Designing a nanobody against maize HSL2

The surface this nanobody covers on HSL2, an LRR receptor-like serine/threonine-protein kinase from maize, is a patchwork of loops, helices and short stretches of strand. It mixes aromatic and aliphatic side chains with charged groups and backbone atoms available for hydrogen bonding.

Target sequence: MTPFVVDLGFGEESILQGLTEANIVGRGGSGRVYRVTFTNRLNGAAGAVAVKQIRTAGKLDGKLEREFESEAGILSNVWHINIVRLLCCLSNTEAKLLVYDYMDNGSLDKWLHGDALAAGGHPIVARARSARRAPLDWPTRLKVVVDAAQGLCYMHHICVPPIVHRDVKTSNILLDSVFRAKVADFGLARMLAQAGAP

Starting nanobody: QVQLQESGGGLVQAGGSLRLSCAASGNLSNYYGAGWYRQAPGKEREFVAGIRRDKTNYADSVKGRFTISRDNAKNTVYLQMNSLKPEDTAVYYCAAQLITTPDDYWGQGTQVTVSS

Numbering runs sequentially along each chain, rather than following an antibody scheme. All structures and binding changes here are computed, not measured. Each variant mutates the baseline, the best design so far, and is compared with it.

1. What do A34V in CDR1 and L98E and P102K in CDR3 do together? Prediction: computed binding goes down sharply. Lys102 gains a hydrogen bond to the backbone of the target's Tyr102, but gives up proline's contact with target Met103. Glu98 keeps its backbone hydrogen bond to target Arg85, while the binder's Thr101 loses its own. The new charges may unsettle CDR3, though no single mutation can be blamed.

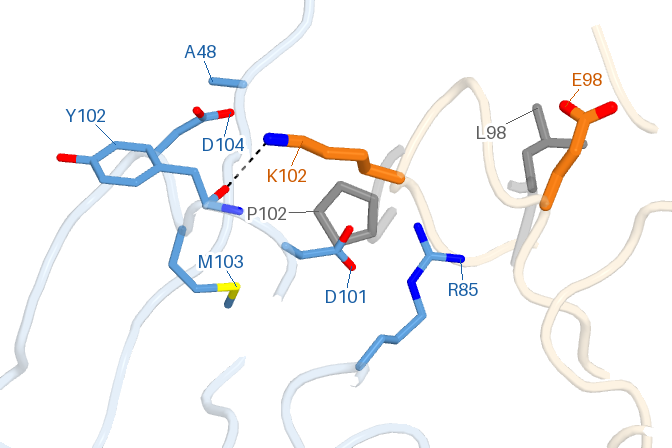
P102K and L98E, with old side chains in gray, new ones in orange and target residues, including Arg85, Asp101, Tyr102 and Met103, in blue. In every panel, a dashed line is a polar contact in that particular model; the text goes by what most predictions agree on, which may be fewer bonds.

2. How about Y32W and A34V in CDR1, with A59F in CDR2? Prediction: this variant is predicted to bind better, and becomes the baseline. Trp32 keeps tyrosine's contacts with the target's Val5, Trp79, Arg85 and Leu87, and rests against Leu86 instead of hydrogen bonding to its backbone. Phe59 lies against target Ile158, which alanine only grazed, while position 34 still just brushes target Trp79. Larger rings plausibly cover more hydrophobic surface, but their contributions are not separated.

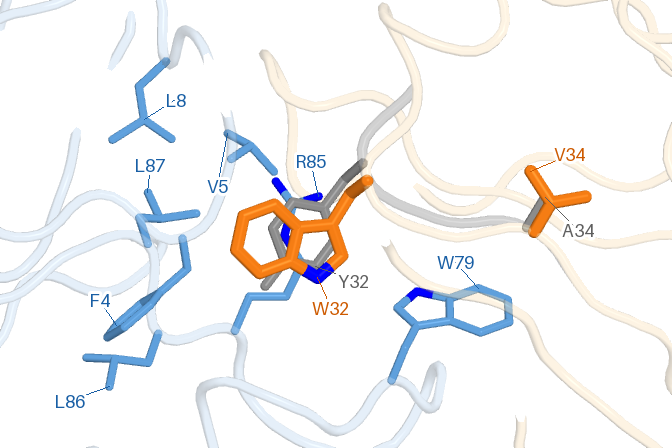
Y32W and A34V near the target's Val5, Trp79, Arg85, Leu86 and Leu87.

3. What happens with W32R, N57Q and I99L, one in each CDR? Prediction: a large loss, with no reliable placement of the binder. In the baseline, Asn57 hydrogen bonds to the target's Tyr154, and Ile99 touches target Val5 and Leu8. Arg32 would bring a positive charge into a largely hydrophobic patch beside target Arg85, a possible cause that cannot be checked without a trustworthy structure.

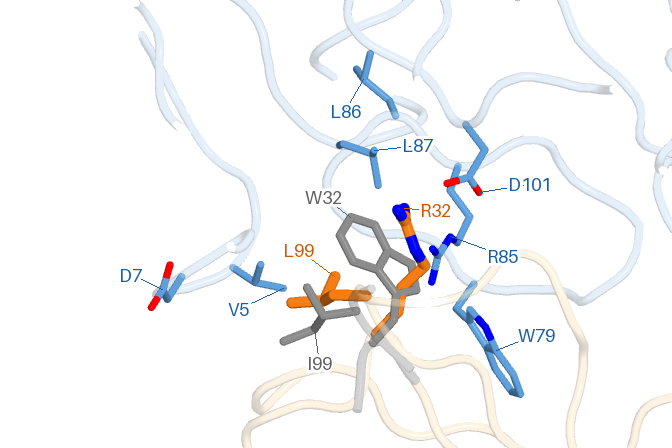
W32R and I99L, laid onto the baseline's pose, near the target's Val5, Trp79, Arg85 and Leu87.

4. What does P102I do by itself in CDR3? Prediction: computed binding stays about level, so the baseline stands. Isoleucine keeps proline's contacts with the target's Asp101 and Met103 and also reaches Lys182, while the binder's Asp103 picks up a salt bridge to target Arg180. The proline ring seems dispensable here, at least when another nonpolar side chain replaces it.

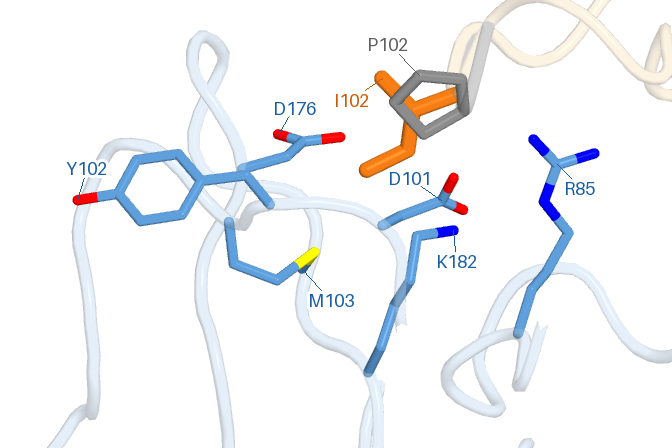
P102I beside the target's Asp101, Met103 and Lys182.

5. What comes of G33I in CDR1? Prediction: the mutation is predicted to impair binding severely. Isoleucine presses against the target's Trp79, which glycine hardly reached, but the binder's Trp32 and Phe47 both lose contact with that ring. A side chain branched so close to the backbone may disturb its neighbors' fit, at a cost that new hydrogen bonds elsewhere do not repay.

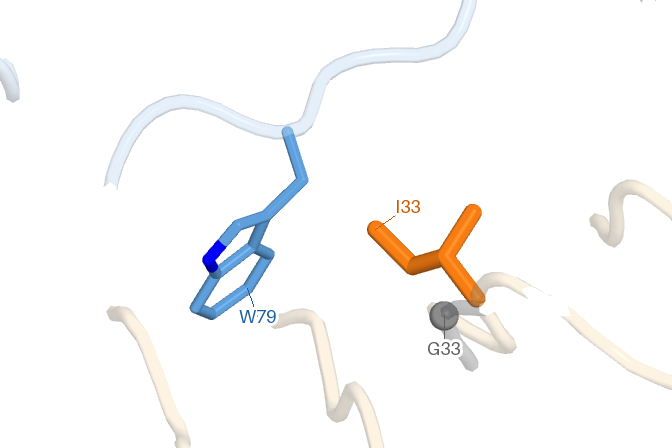
G33I next to the target's Trp79.

6. And V34M, one position along? Prediction: there is no appreciable change in computed binding. Methionine, like valine and alanine before it, only skims the target's Trp79. Its extra length finds no new partner, and Val34 stays.

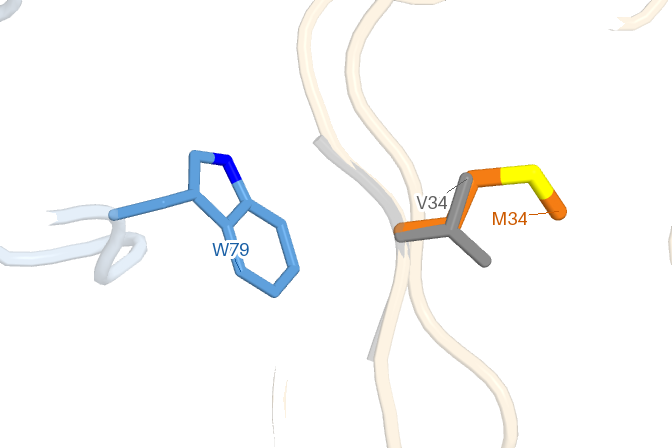
V34M and the target's Trp79.

7. How does the combination of G33F, Y58W, I99M and P102D fare? Prediction: computed binding drops steeply, and the complex cannot be modelled with confidence. Gly33 in CDR1 and Tyr58 in CDR2 had only marginal contacts, whereas CDR3's Ile99 and Pro102 sat against the target. Asp102 could be repelled by the target's Asp101, and the larger rings could crowd the interface, but both ideas are conjecture.

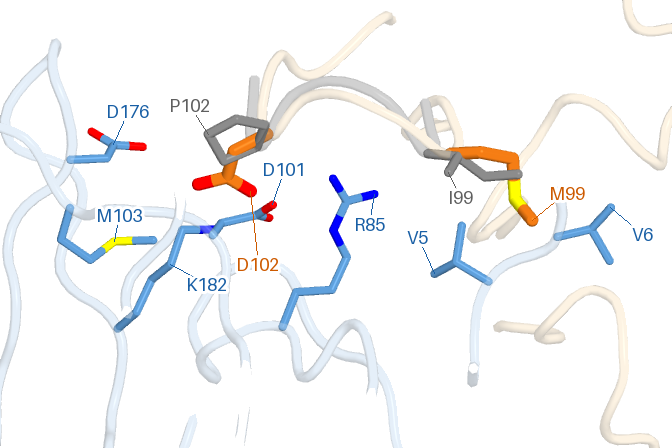
I99M and P102D with the target's Val5, Arg85, Asp101 and Met103.

8. What about G33W, N57L and T101D, spread across the CDRs? Prediction: binding is expected to be much the same, and none is kept. Trp33 contacts the target's Trp79 and Ile81, while the binder's Trp32 and Phe47 come away from that tryptophan. Leu57 trades a hydrogen bond to target Tyr154 for contact with Val78 and Trp79, and the binder's Asp101 retains the backbone bond to target Arg85. Gains and losses may cancel, so bulk at position 33 is not always costly.

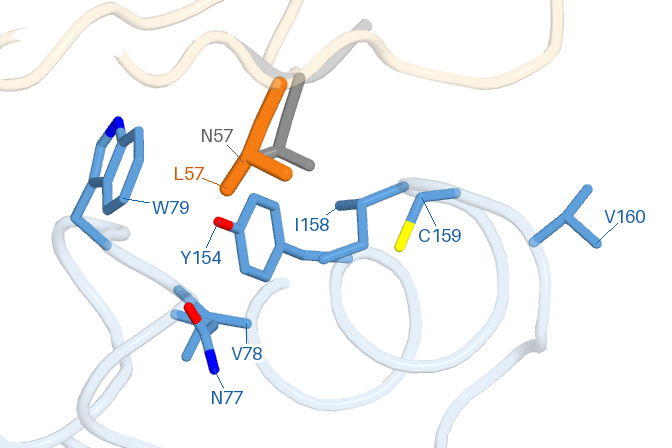
N57L among the target's Val78, Trp79, Tyr154 and Ile158.

9. What follows from W32F in CDR1 with A95F and A96Y in CDR3? Prediction: this variant is predicted to bind far more weakly, and has no dependable docked structure. Both alanines lay at the fringe of the target's Trp79, and there may be no room for a pair of aromatic rings in their place. Phe32 also offers less surface than tryptophan, so the cause remains open.

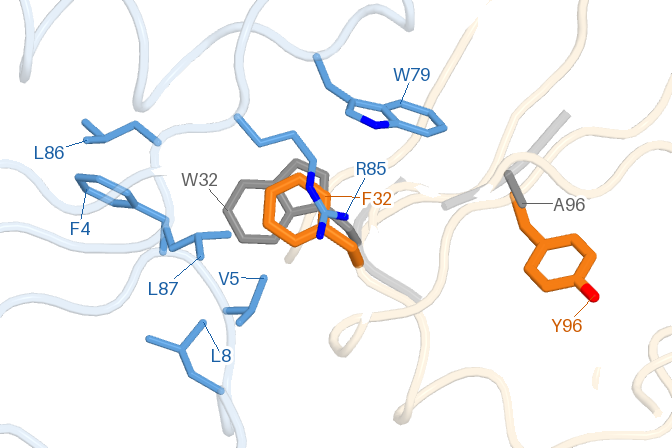
W32F and A96Y near the target's Val5, Trp79, Arg85 and Leu87.

10. What is the effect of T100S in CDR3? Prediction: computed binding hardly moves, and threonine stays. Serine still touches the target's Leu42 and Asn43 but no longer Asn40, and the binder's Ile99 loses its backbone bond to target Arg85. Threonine's methyl group appears to add little.

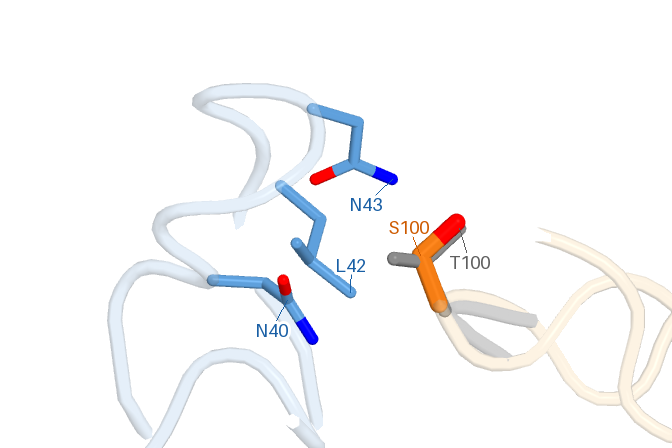
T100S beside the target's Asn40, Leu42 and Asn43.

11. What does D104Y do near the end of CDR3? Prediction: computed binding goes up, making this the new baseline. Aspartate formed salt bridges with the target's Arg180 and Lys182. Tyrosine gives these up, lies against target Trp79 and Ile81, and hydrogen bonds to Trp79 and the backbone of Ile81. A ring tipped with a hydroxyl seems to suit this spot more than a charge does, perhaps because salt bridges compete with water.

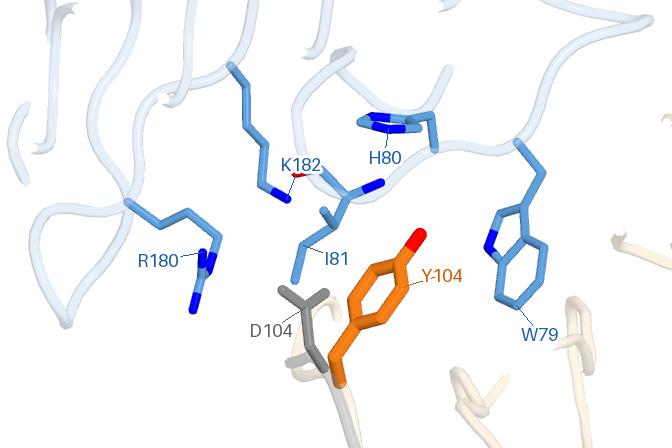
D104Y with the target's Trp79, Ile81, Arg180 and Lys182.

12. How does Y104S compare at the same position? Prediction: a loss in computed binding, so Tyr104 is retained. Serine still touches the target's Ile81, but loses the contact with Trp79 and tyrosine's hydrogen bonds. A hydroxyl alone is apparently not enough: the ring probably supplies both the surface and the reach.

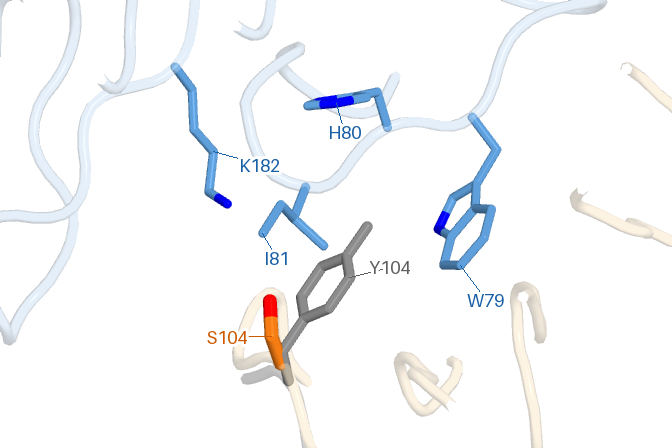
Y104S near the target's Trp79 and Ile81.

13. What happens when S29G, G33E, R52K and D103E are combined? Prediction: the set is predicted to bind much worse. In CDR1, Gly29 loses a faint contact with the target's Val5, and Glu33 puts a charge against target Trp79 as the binder's Trp32 leaves it. In CDR2, Lys52 lacks arginine's hydrogen bond to the backbone of target Ser76. CDR3's Glu103 only grazes target Ser177. Positions 33 and 52 are the likelier culprits, though neither is isolated.

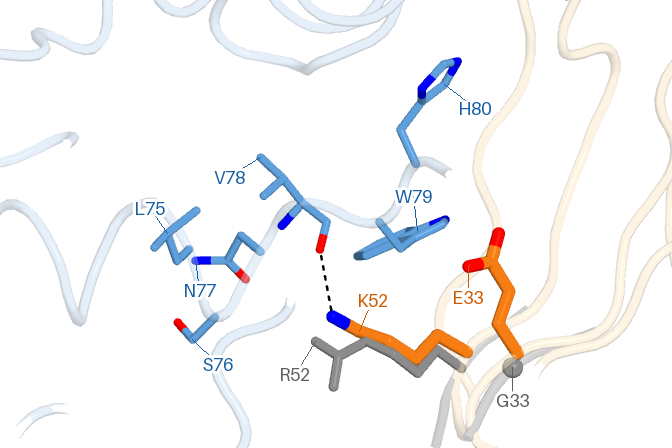
R52K and G33E by the target's Ser76, Asn77 and Trp79.

14. What do S29D and N30S in CDR1 do alongside T56G in CDR2? Prediction: computed binding is essentially unchanged, and the baseline holds. Ser29 only brushed the target's Val5, Asn30 and Thr56 had no lasting contact, and none of the replacements engages the target. That fits positions at the margin of the interface.

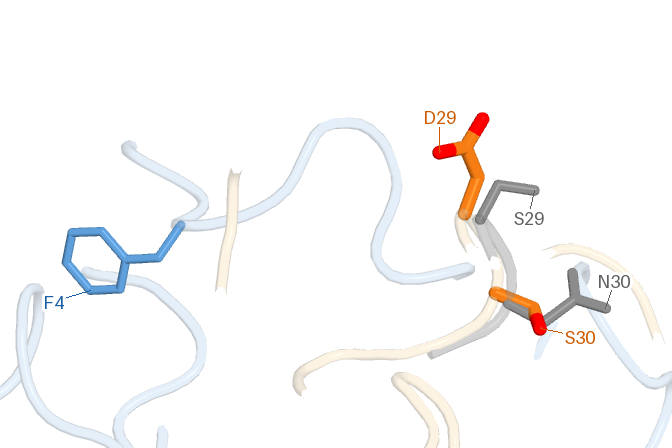
S29D and N30S with the target's Phe4.

15. And S29D on its own? Prediction: neither a gain nor a loss emerges, so it is set aside. The light touch on the target's Val5 disappears, and the new carboxylate finds no steady partner. That touch seems to count for little.

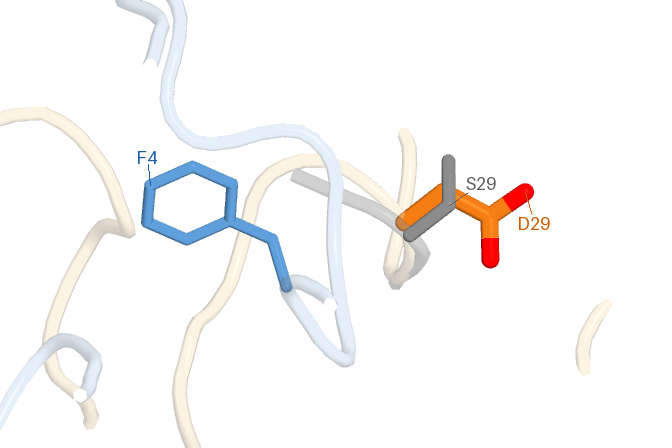
S29D with the target's Phe4.

16. What if W32Y, F59A and Y104D restore the starting residues at those positions? Prediction: computed binding falls a long way. Tyr32 regains the target's Val5 but loses Leu87, and Ala59 retreats from target His157 and Ile158. Asp104 recovers its salt bridges, but leaves target Trp79 and sits near the like charge of target Asp176. Val34 is still present, which suggests that the aromatic mutations, as a group, account for the earlier progress.

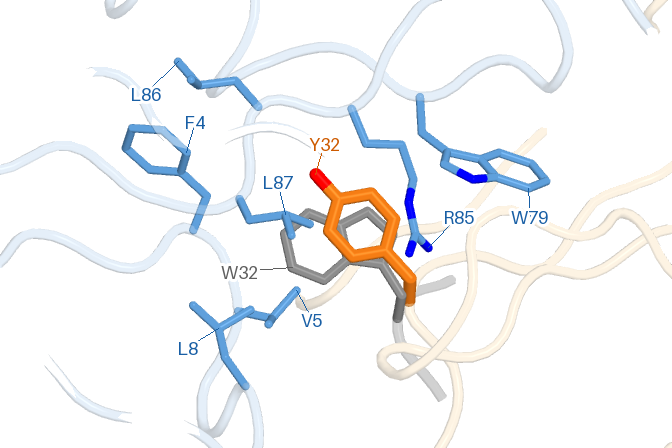
W32Y among the target's Val5, Trp79, Arg85 and Leu87.

17. What results from S29D and N30S with Y58R in CDR2 and A96G in CDR3? Prediction: the variant is predicted to bind more tightly, and takes over as the baseline. None of the new residues holds a steady contact with the target. Elsewhere, the binder's Arg52 gains a hydrogen bond to the backbone of target Val78, while its Asp60 loses bonds to target His157. The contacts do not really explain the gain. S29D and N30S made no difference in variant 14, which points tentatively to Y58R or A96G.

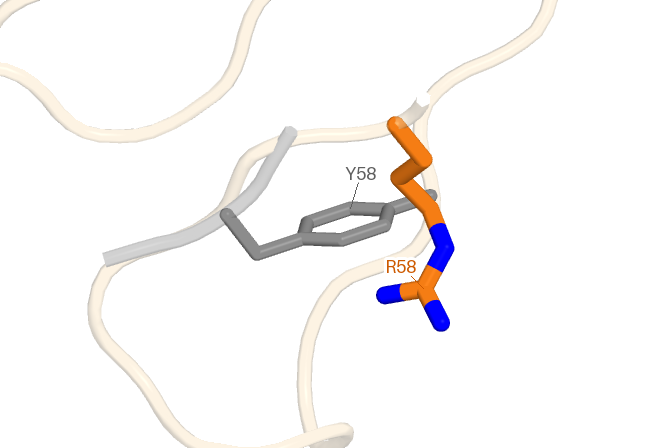
Y58R, with the old binder laid onto the new pose and no target residue close enough to draw.

The best design overall is variant 17, carrying S29D, N30S, Y32W, A34V, Y58R, A59F, A96G and D104Y. It is predicted to bind far better than the starting nanobody, with a confidently modelled interface.

Final nanobody: QVQLQESGGGLVQAGGSLRLSCAASGNLDSYWGVGWYRQAPGKEREFVAGIRRDKTNRFDSVKGRFTISRDNAKNTVYLQMNSLKPEDTAVYYCAGQLITTPDYYWGQGTQVTVSS

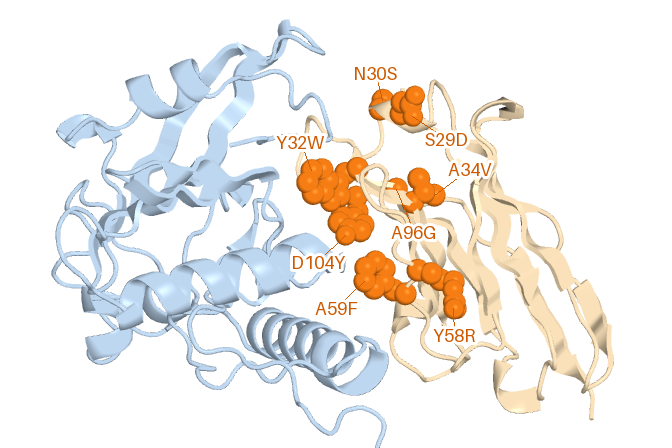
The final complex, with the target in pale blue, the binder in pale orange and side chains that differ from the start as orange spheres.

So what does HSL2 want from a binder? The predictions favor surrounding the target's Trp79 and Ile81 with side chains that offer both broad surfaces and hydrogen bonds. Tyrosine at binder position 104 is the clearest case, outdoing both aspartate and serine. The binder's Arg52 and Gln97 also meet that tryptophan, while framework Tyr37 and Trp106 cover the isoleucine.

On either side, the predictions favor large aromatics, although these arrived together: Trp32 against the target's Trp79, Arg85 and Leu87, and Phe59 joining framework Phe47 at the helix bearing target Tyr154 and Ile158. CDR3 completes the interface, with backbone hydrogen bonds from positions 98 and 101 to target Arg85 and the aliphatic Ile99 against target Val6 and Leu8. Binder positions 29, 34 and 100 tolerate the single mutations tried, and 102 accepts isoleucine as well as proline.

The predictions argue against isoleucine at binder position 33. They also caution against charges at 32, 33 or 102 and bulky rings at 95 and 96, though those were tried only in combination. Added contact with the target's Trp79 does not guarantee a predicted gain, since it can come at the expense of the residues already there.